Fitting a helical minibinder to an S100 protein

The site on this mammalian S100 protein sets greasy and charged chemistry side by side. Leucine, valine, phenylalanine and methionine side chains lie among acidic residues, a lysine and exposed backbone, and a binder must cover this mixed surface while paying for any polar group it takes out of water.

The target sequence is: MCNPLEQALAVMVSTFHKYSGRDGDRFKLSRGEMKELLEQELPSFVGARVDEEGLKKLMGDLDDNSDQELDFQEYAVFLALVAMMCNDFFQGTPGRP

The starting binder, 83 residues long, is: SMRIRRIKATIMKLFMRNLVKIYKKKGYLSDETEYKFKKALKYILNDDVKKTYEKFRELEEIAKNDPKVRELLDFMMKLYASL

Predicted complex (target, then binder):
């Protein structure tokens, strides 16, 4: 891991496999595995206890093939959308805090 | 696309619910103000534009004299505008 961006990508990939490797299909995230990922890795965004109704809806929205789990592509879409929302907060516009 | 917008709205709900909880725990929100934020999020997710703006107007009145409510409302309105 030489460069910060390469390190960030490696962490993104290793985080997926840290949680997807626990149960069932080792290459997909179940709802329970996604819950743990969000609570352990993104507590600043979702809190220490993720809202269960919101998680269920998020899983349904991301689950493109309706198998009730997230593959890496679906997880990557989620992270990209989170990054886009973070970027919106960092960009200055007239009148923004 | 409609799918991306739906996912963004769901992410917004998760982020904003957590932020509302944090502000409440810090003592920045009354029970009534917290409830109004939660209702606004419900209406946003249900595409009820009329009720969403009714809640924004109620929160704007509170925000006039409350910098923390102003801050939180501005975040919510910015995220809503990005949908």
């Amino acid at each position: 891991m030489c460069n910060p961006l390469e390190q960030a990508l490696a962490v993104m990939v290793s985080t997926f496999h840290k949680y997807s490797g626990r149960d069932g299909d080792r290459f997909k995230l179940s709802r329970g595995e996604m819950k743990e990922l969000l609570e352990q890795e993104l507590p600043s965004f979702v809190g220490a206890r993720v809202d269960e109704e919101g998680l269920k809806k998020l899983m349904g929205d991301l689950d493109d093939n309706s198998d009730q789990e997230l593959d890496f592509q679906e997880y990557a879409v989620f992270l990209a959308l989170v990054a886009m929302m973070c970027n919106d907060f960092f960009q200055g516009t007239p009148g923004r805090p | 696309s409609m799918r991306i917008r739906r996912i963004k709205a769901t992410i917004m709900k998760l982020f904003m619910r957590n932020l509302v909880k944090i502000y409440k725990k810090k003592g920045y929100l009354s029970d009534e103000t917290e409830y109004k934020f939660k209702k606004a999020l419900k209406y946003i997710l249900n595409d009820d534009v009329k009720k969403t703006y009714e809640k924004f107007r109620e929160l704007e009145e509170i925000a006039k004299n409350d910098p923390k409510v102003r801050e939180l409302l501005d975040f919510m309105m910015k995220l809503y505008a990005s949908l």

All structures and binding outcomes here come from computation, and none has been measured. Each mutant is built on and compared with the reference, the best design so far, which is initially the starting binder. Swaps always refer to binder residues.

1. Binder T10, on helix 1, rests against target K57 and L58 and hydrogen-bonds to D61. What would you expect T10A to do to the strength of binding? It is predicted to strengthen it, and the mutant becomes the reference. A10 keeps the K57 and L58 contacts without the hydrogen bond, and binder K13 gains a salt bridge to target E53. Perhaps the hydroxyl does not repay the cost of its burial, and a smaller side chain lets the helix settle more comfortably.

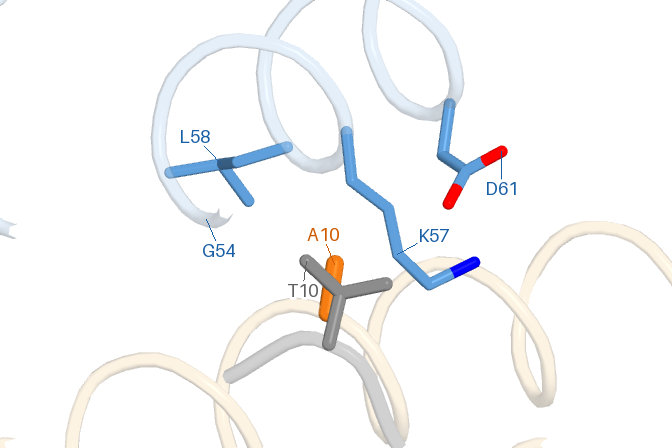
T10A is shown with the old side chain in gray, the new one in orange, and target G54, K57, L58 and D61 in blue. Throughout, dashed lines are the polar contacts of just the one model drawn; only those that persist from model to model count as bonds in the text.

2. Binder I11 sits among target F78, L81, V82 and M85. Binder L14 lies against target G54 and L58, while K78, on binder helix 4, grazes target G92. What happens to predicted affinity with I11V/L14F/K78R? It falls, and the reference stands. The mutant cannot be placed reliably on the target, so its contacts are unknown. Valine may underfill one space or phenylalanine crowd another, but this mutant cannot separate those effects.

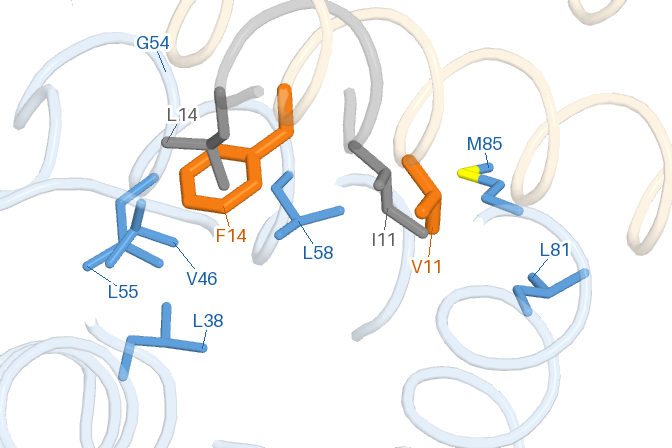
I11V and L14F are shown with target residues including V46, G54, L58, L81 and M85.

3. Binder F15, on helix 1, lays its ring against target F45 and V82. Is F15P good or bad for modelled binding? Very bad, so F15 stays. No dependable arrangement of the complex emerges. Proline removes the aromatic surface and lacks the backbone NH that a helix uses for hydrogen bonding, so it probably disturbs the neighboring binder residues too.

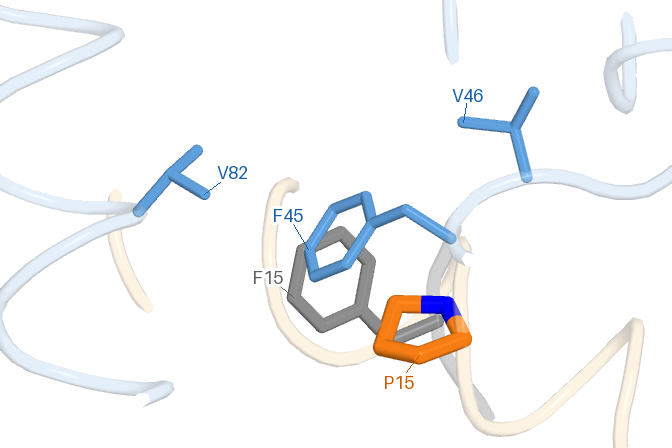
F15P is shown beside target F45, V46 and V82.

4. Binder R17, on helix 1, forms a salt bridge with target D51. How would you expect R17D to change binding, if at all? Hardly at all, by prediction, and the reference is unchanged. D17 puts a negative charge near D51, while the binder loses R6's packing against target D61 and K13's salt bridge to target E53. These unfavorable-looking changes do not explain the tie, though it suggests that charge pairing at position 17 is worth little.

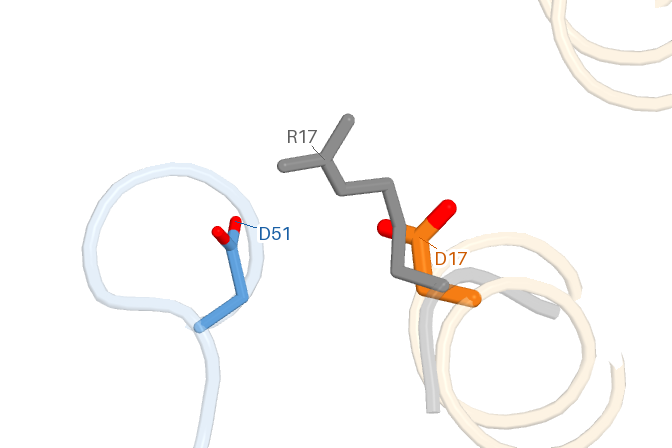
R17D is shown next to target D51.

5. On binder helix 1, K8 touches target L81, I11 occupies the nonpolar patch around target F78, and L14 covers target G54 and L58. What happens to computed affinity when K8M/I11M/L14Q is introduced? It falls sharply, and the swaps are dropped. There is no trustworthy placement to inspect. Putting glutamine's polar amide where leucine meets a greasy surface is a plausible cost, but either methionine could contribute.

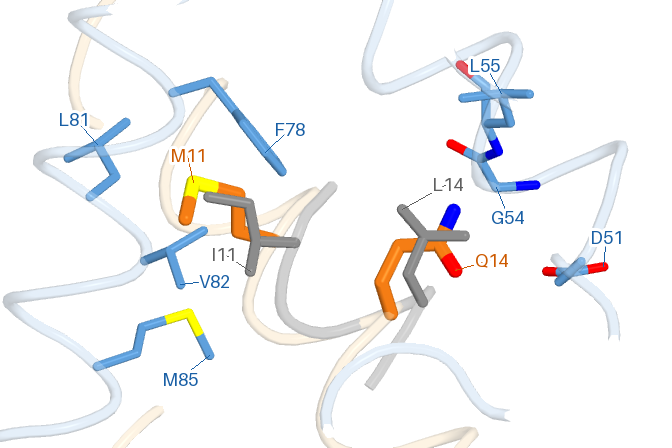
I11M and L14Q are shown with target residues including G54, F78, L81, V82 and M85.

6. Binder N18, on helix 1, hydrogen-bonds to the backbone of target S44 and F45 and nestles against F45 and V46. Is N18T predicted to be good or bad for binding? Bad by a wide margin, so N18 stays. The binder's position becomes uncertain. Threonine is also polar, but it is shorter and branches close to the backbone, so it probably cannot reproduce the bonds made by asparagine's amide.

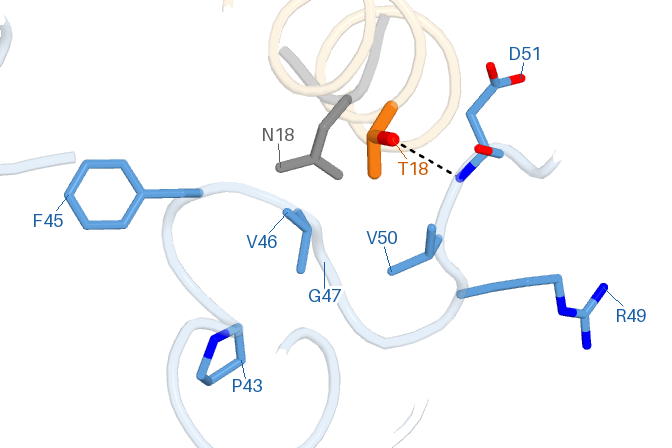
N18T is shown near target P43, F45, V46 and G47.

7. Binder K13, on helix 1, contacts target G54 and forms a salt bridge with E53. On binder helix 4, F75 leans on target F89 and S82 just reaches target D88. What would you expect from K13Y/F75A/S82T? Much stronger binding is predicted, and all three swaps enter the reference. Y13 hydrogen-bonds to target D51 and lies over D51 and G54, A75 still touches F89, and T82 sits against D88. Binder K78 also gains a hydrogen bond to the F89 backbone. Tyrosine may suit the open surface above a glycine, and threonine's extra methyl may improve packing, but no single swap can take the credit.

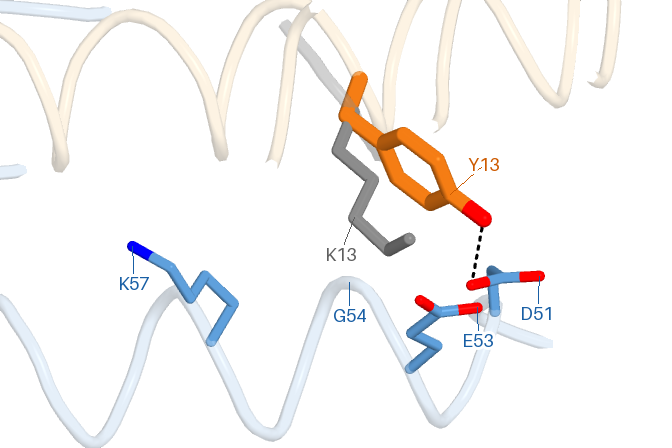
K13Y is shown with target D51, E53, G54 and K57.

8. Binder M12 skims target M85, binder F15 now contacts target F45, M85 and F89, and binder L79 meets the latter two from helix 4. What does M12Y/F15R/L79V do to predicted affinity? It drops steeply, and the reference stands. Y12 and V79 only brush M85, and R15 retains F45 alone. Binder N18 and K21 gain hydrogen bonds to the backbone of target G47 and R49, respectively, but binder L45 leaves target E53 and K78 loses its bond to F89. The likely cost is lost nonpolar cover over M85 and F89, together with a charge on a greasy surface.

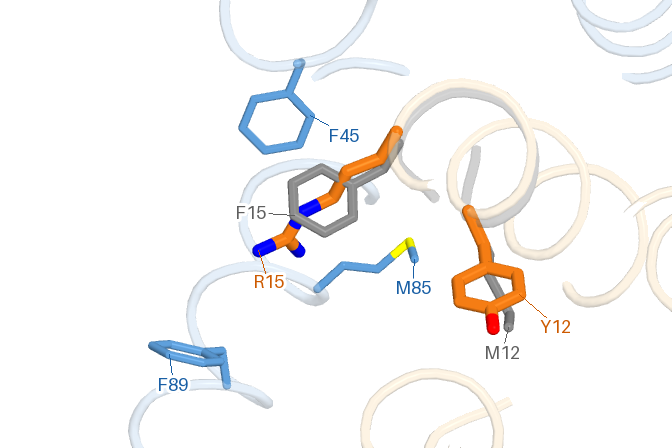
F15R and M12Y are shown with target F45, M85 and F89.

9. Binder I11 contacts target F78, L81, V82 and M85, while binder Y13 bonds to target D51, and K78 to the backbone of target D88 and F89. Good or bad for modelled binding: I11Y/Y13H/K78I? Very bad, and nothing is carried forward. Y11 keeps F78 and V82 but loses L81 and M85. H13 preserves tyrosine's contacts, binder L14 gains contact with D51, and I78 touches target F89 and G92 without the hydrogen bonds. A bulky, polar-tipped ring may fit poorly at position 11, although the other swaps could share the blame.

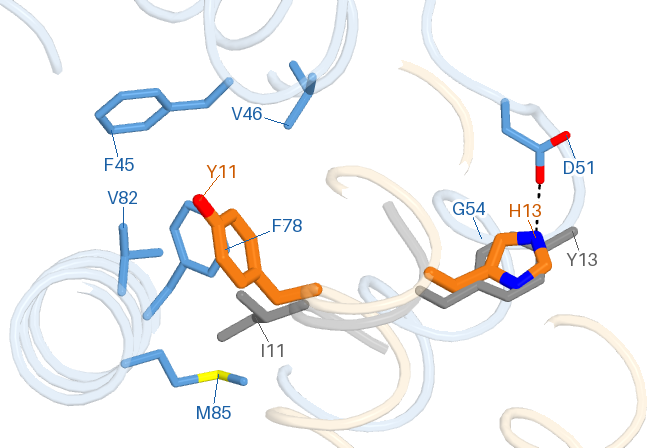
I11Y and Y13H are shown with target residues including D51, G54, F78, V82 and M85.

10. Binder R70, on helix 4, has no lasting contact with the target. Would you expect R70Q to alter the strength of binding? Essentially no change is predicted, and the reference keeps R70. Q70 finds no steady partner either, so the position probably lies outside the working interface.

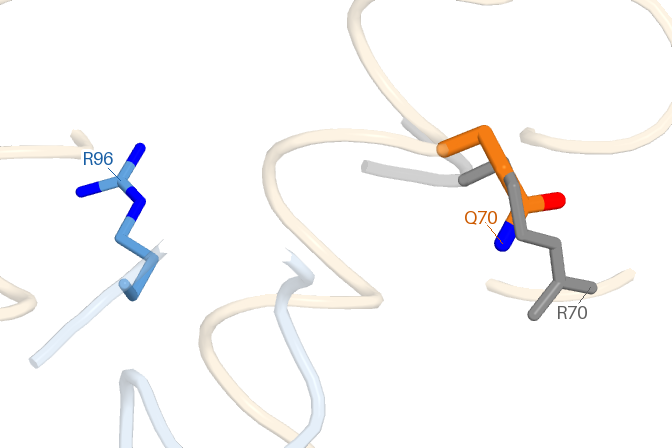
R70Q is shown with target R96.

11. Binder I11 sits in its nonpolar patch, L45 on binder helix 2 touches target E53 and K57, and binder R70 has no regular partner. What happens to computed affinity with I11L/L45F/R70E? It falls, and the mutant is set aside. L11 keeps target F78, L81 and V82 but trades M85 for L58. Binder F45 has the same partners as the leucine it replaces, and E70 has none. Leucine's different branching at position 11 is a reasonable suspect, though it is not tested alone.

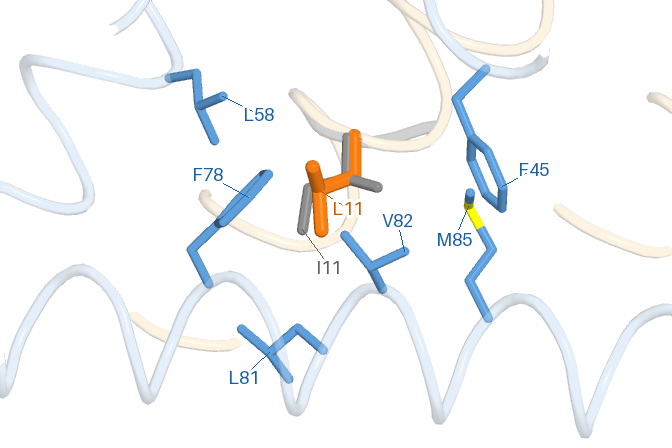
I11L is shown among target F45, L58, F78, L81, V82 and M85.

12. The reference still holds I11 against target F78, L81, V82 and M85. Is I11M by itself good or bad for predicted binding? Bad, so isoleucine stays. M11 keeps the other contacts but loses M85, as tyrosine and leucine do. This isolated swap suggests that being hydrophobic is not enough: isoleucine's compact, branched shape probably matches the patch better than a long, flexible chain.

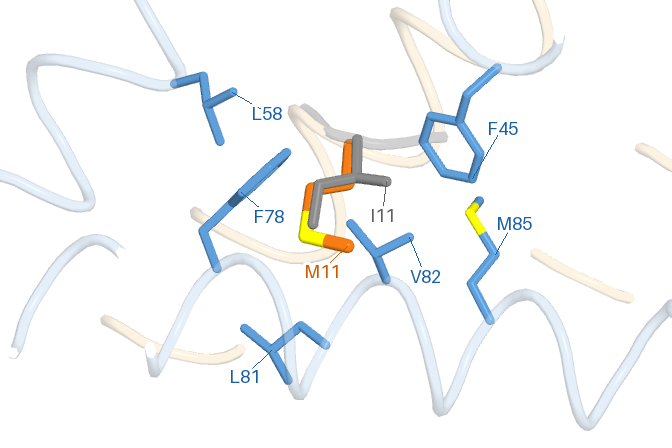
I11M is shown among target F45, L58, F78, L81, V82 and M85.

13. Binder K78 lies against target F89 and hydrogen-bonds to the backbone of D88 and F89. What should K78R do to binding, if anything? Next to nothing is predicted, and the reference stands. R78 gives up those contacts and rests on target G92. Bonds made by a flexible side chain in competition with water may be cheap to lose.

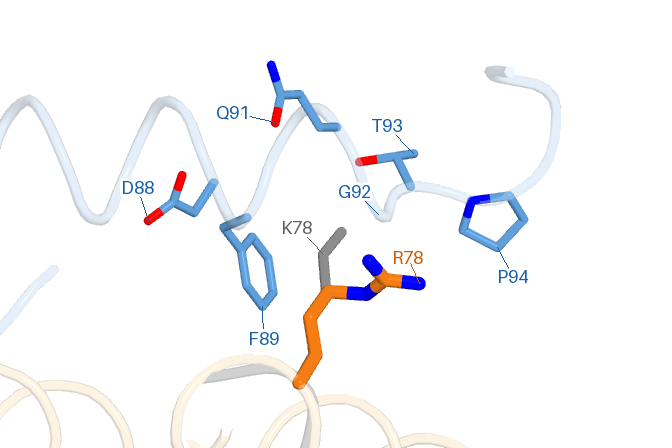
K78R is shown near target D88, F89, Q91 and G92.

14. On binder helix 4, R70 and D74 lack persistent target contacts, while K78 bonds to the backbone of target D88 and F89. How does modelled affinity respond to R70K/D74E/K78R? It holds about steady, and the swaps are not kept. K70 and E74 remain unengaged, and R78 only grazes target D88, F89 and Q91. Each swap preserves charge at an apparently peripheral position, which may explain the tolerance.

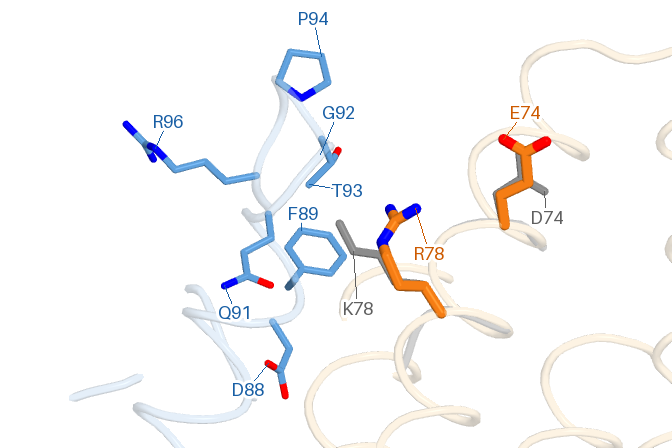
K78R and D74E are shown with target residues including D88, F89, Q91 and R96.

15. Binder R17 still makes its salt bridge with target D51. Is R17L good or bad for computed binding? Good, and the mutant becomes the reference. L17 lies against D51 with no charge pairing. Together with the neutral result for R17D, this suggests that the salt bridge adds little. Leucine favors a helix and may offer close contact without the cost of stripping water from a charged side chain.

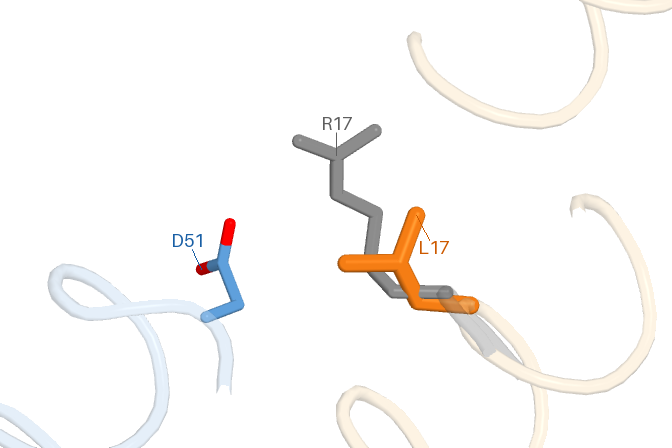
R17L is shown next to target D51.

16. In this reference, binder K78 hydrogen-bonds to the backbone of target F89 and Q91. What would you expect K78R to do here? Predicted binding stays about the same, and lysine is retained. R78 bonds to the backbone of target D88 instead and touches G92. Either long, basic side chain seems able to find partners along this stretch, with no clear advantage.

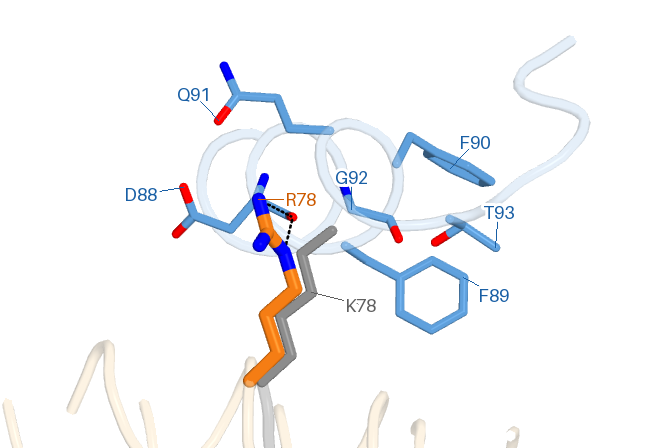
K78R is shown beside the target stretch from D88 to T93.

The best design overall is mutant 15, which carries T10A/K13Y/R17L/F75A/S82T. It has a confidently modelled interface and is predicted to bind far better than the starting binder.

Its sequence is: SMRIRRIKAAIMYLFMLNLVKIYKKKGYLSDETEYKFKKALKYILNDDVKKTYEKFRELEEIAKNDPKVRELLDAMMKLYATL

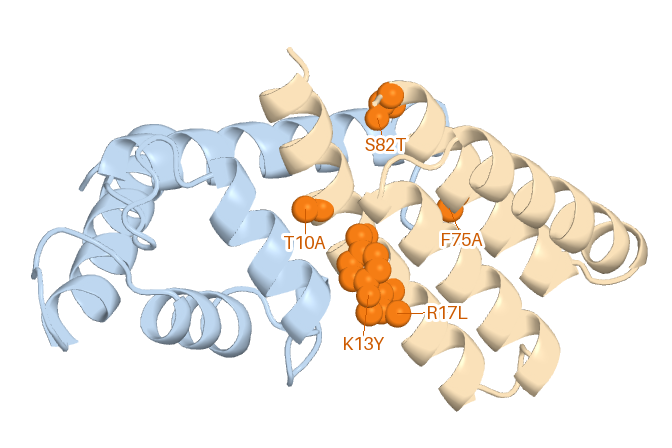
The whole final complex is shown with the target in pale blue, the binder in pale orange, and side chains that differ from the start as orange spheres.

The predictions favor an interface carried by binder helix 1. They prefer isoleucine at 11 against target F78, L81, V82 and M85, phenylalanine at 15 against target F45, M85 and F89, and asparagine at 18 bonding to the target backbone around S44. Leucines at binder positions 14 and 79 extend the nonpolar cover, although the evidence for them comes only from combined swaps.

Around that core, the predictions favor a small alanine at binder position 10, leucine at 17, and Y13, A75 and T82 as a set. Position 78 accepts lysine or arginine, and positions 70 and 74 appear tolerant. They argue against proline at 15, threonine at 18, reshaping position 11 and, less certainly, polar or charged side chains at 14 and 15. They also give little reason to protect every polar contact, since predicted binding improves when T10 and R17 give way to nonpolar residues.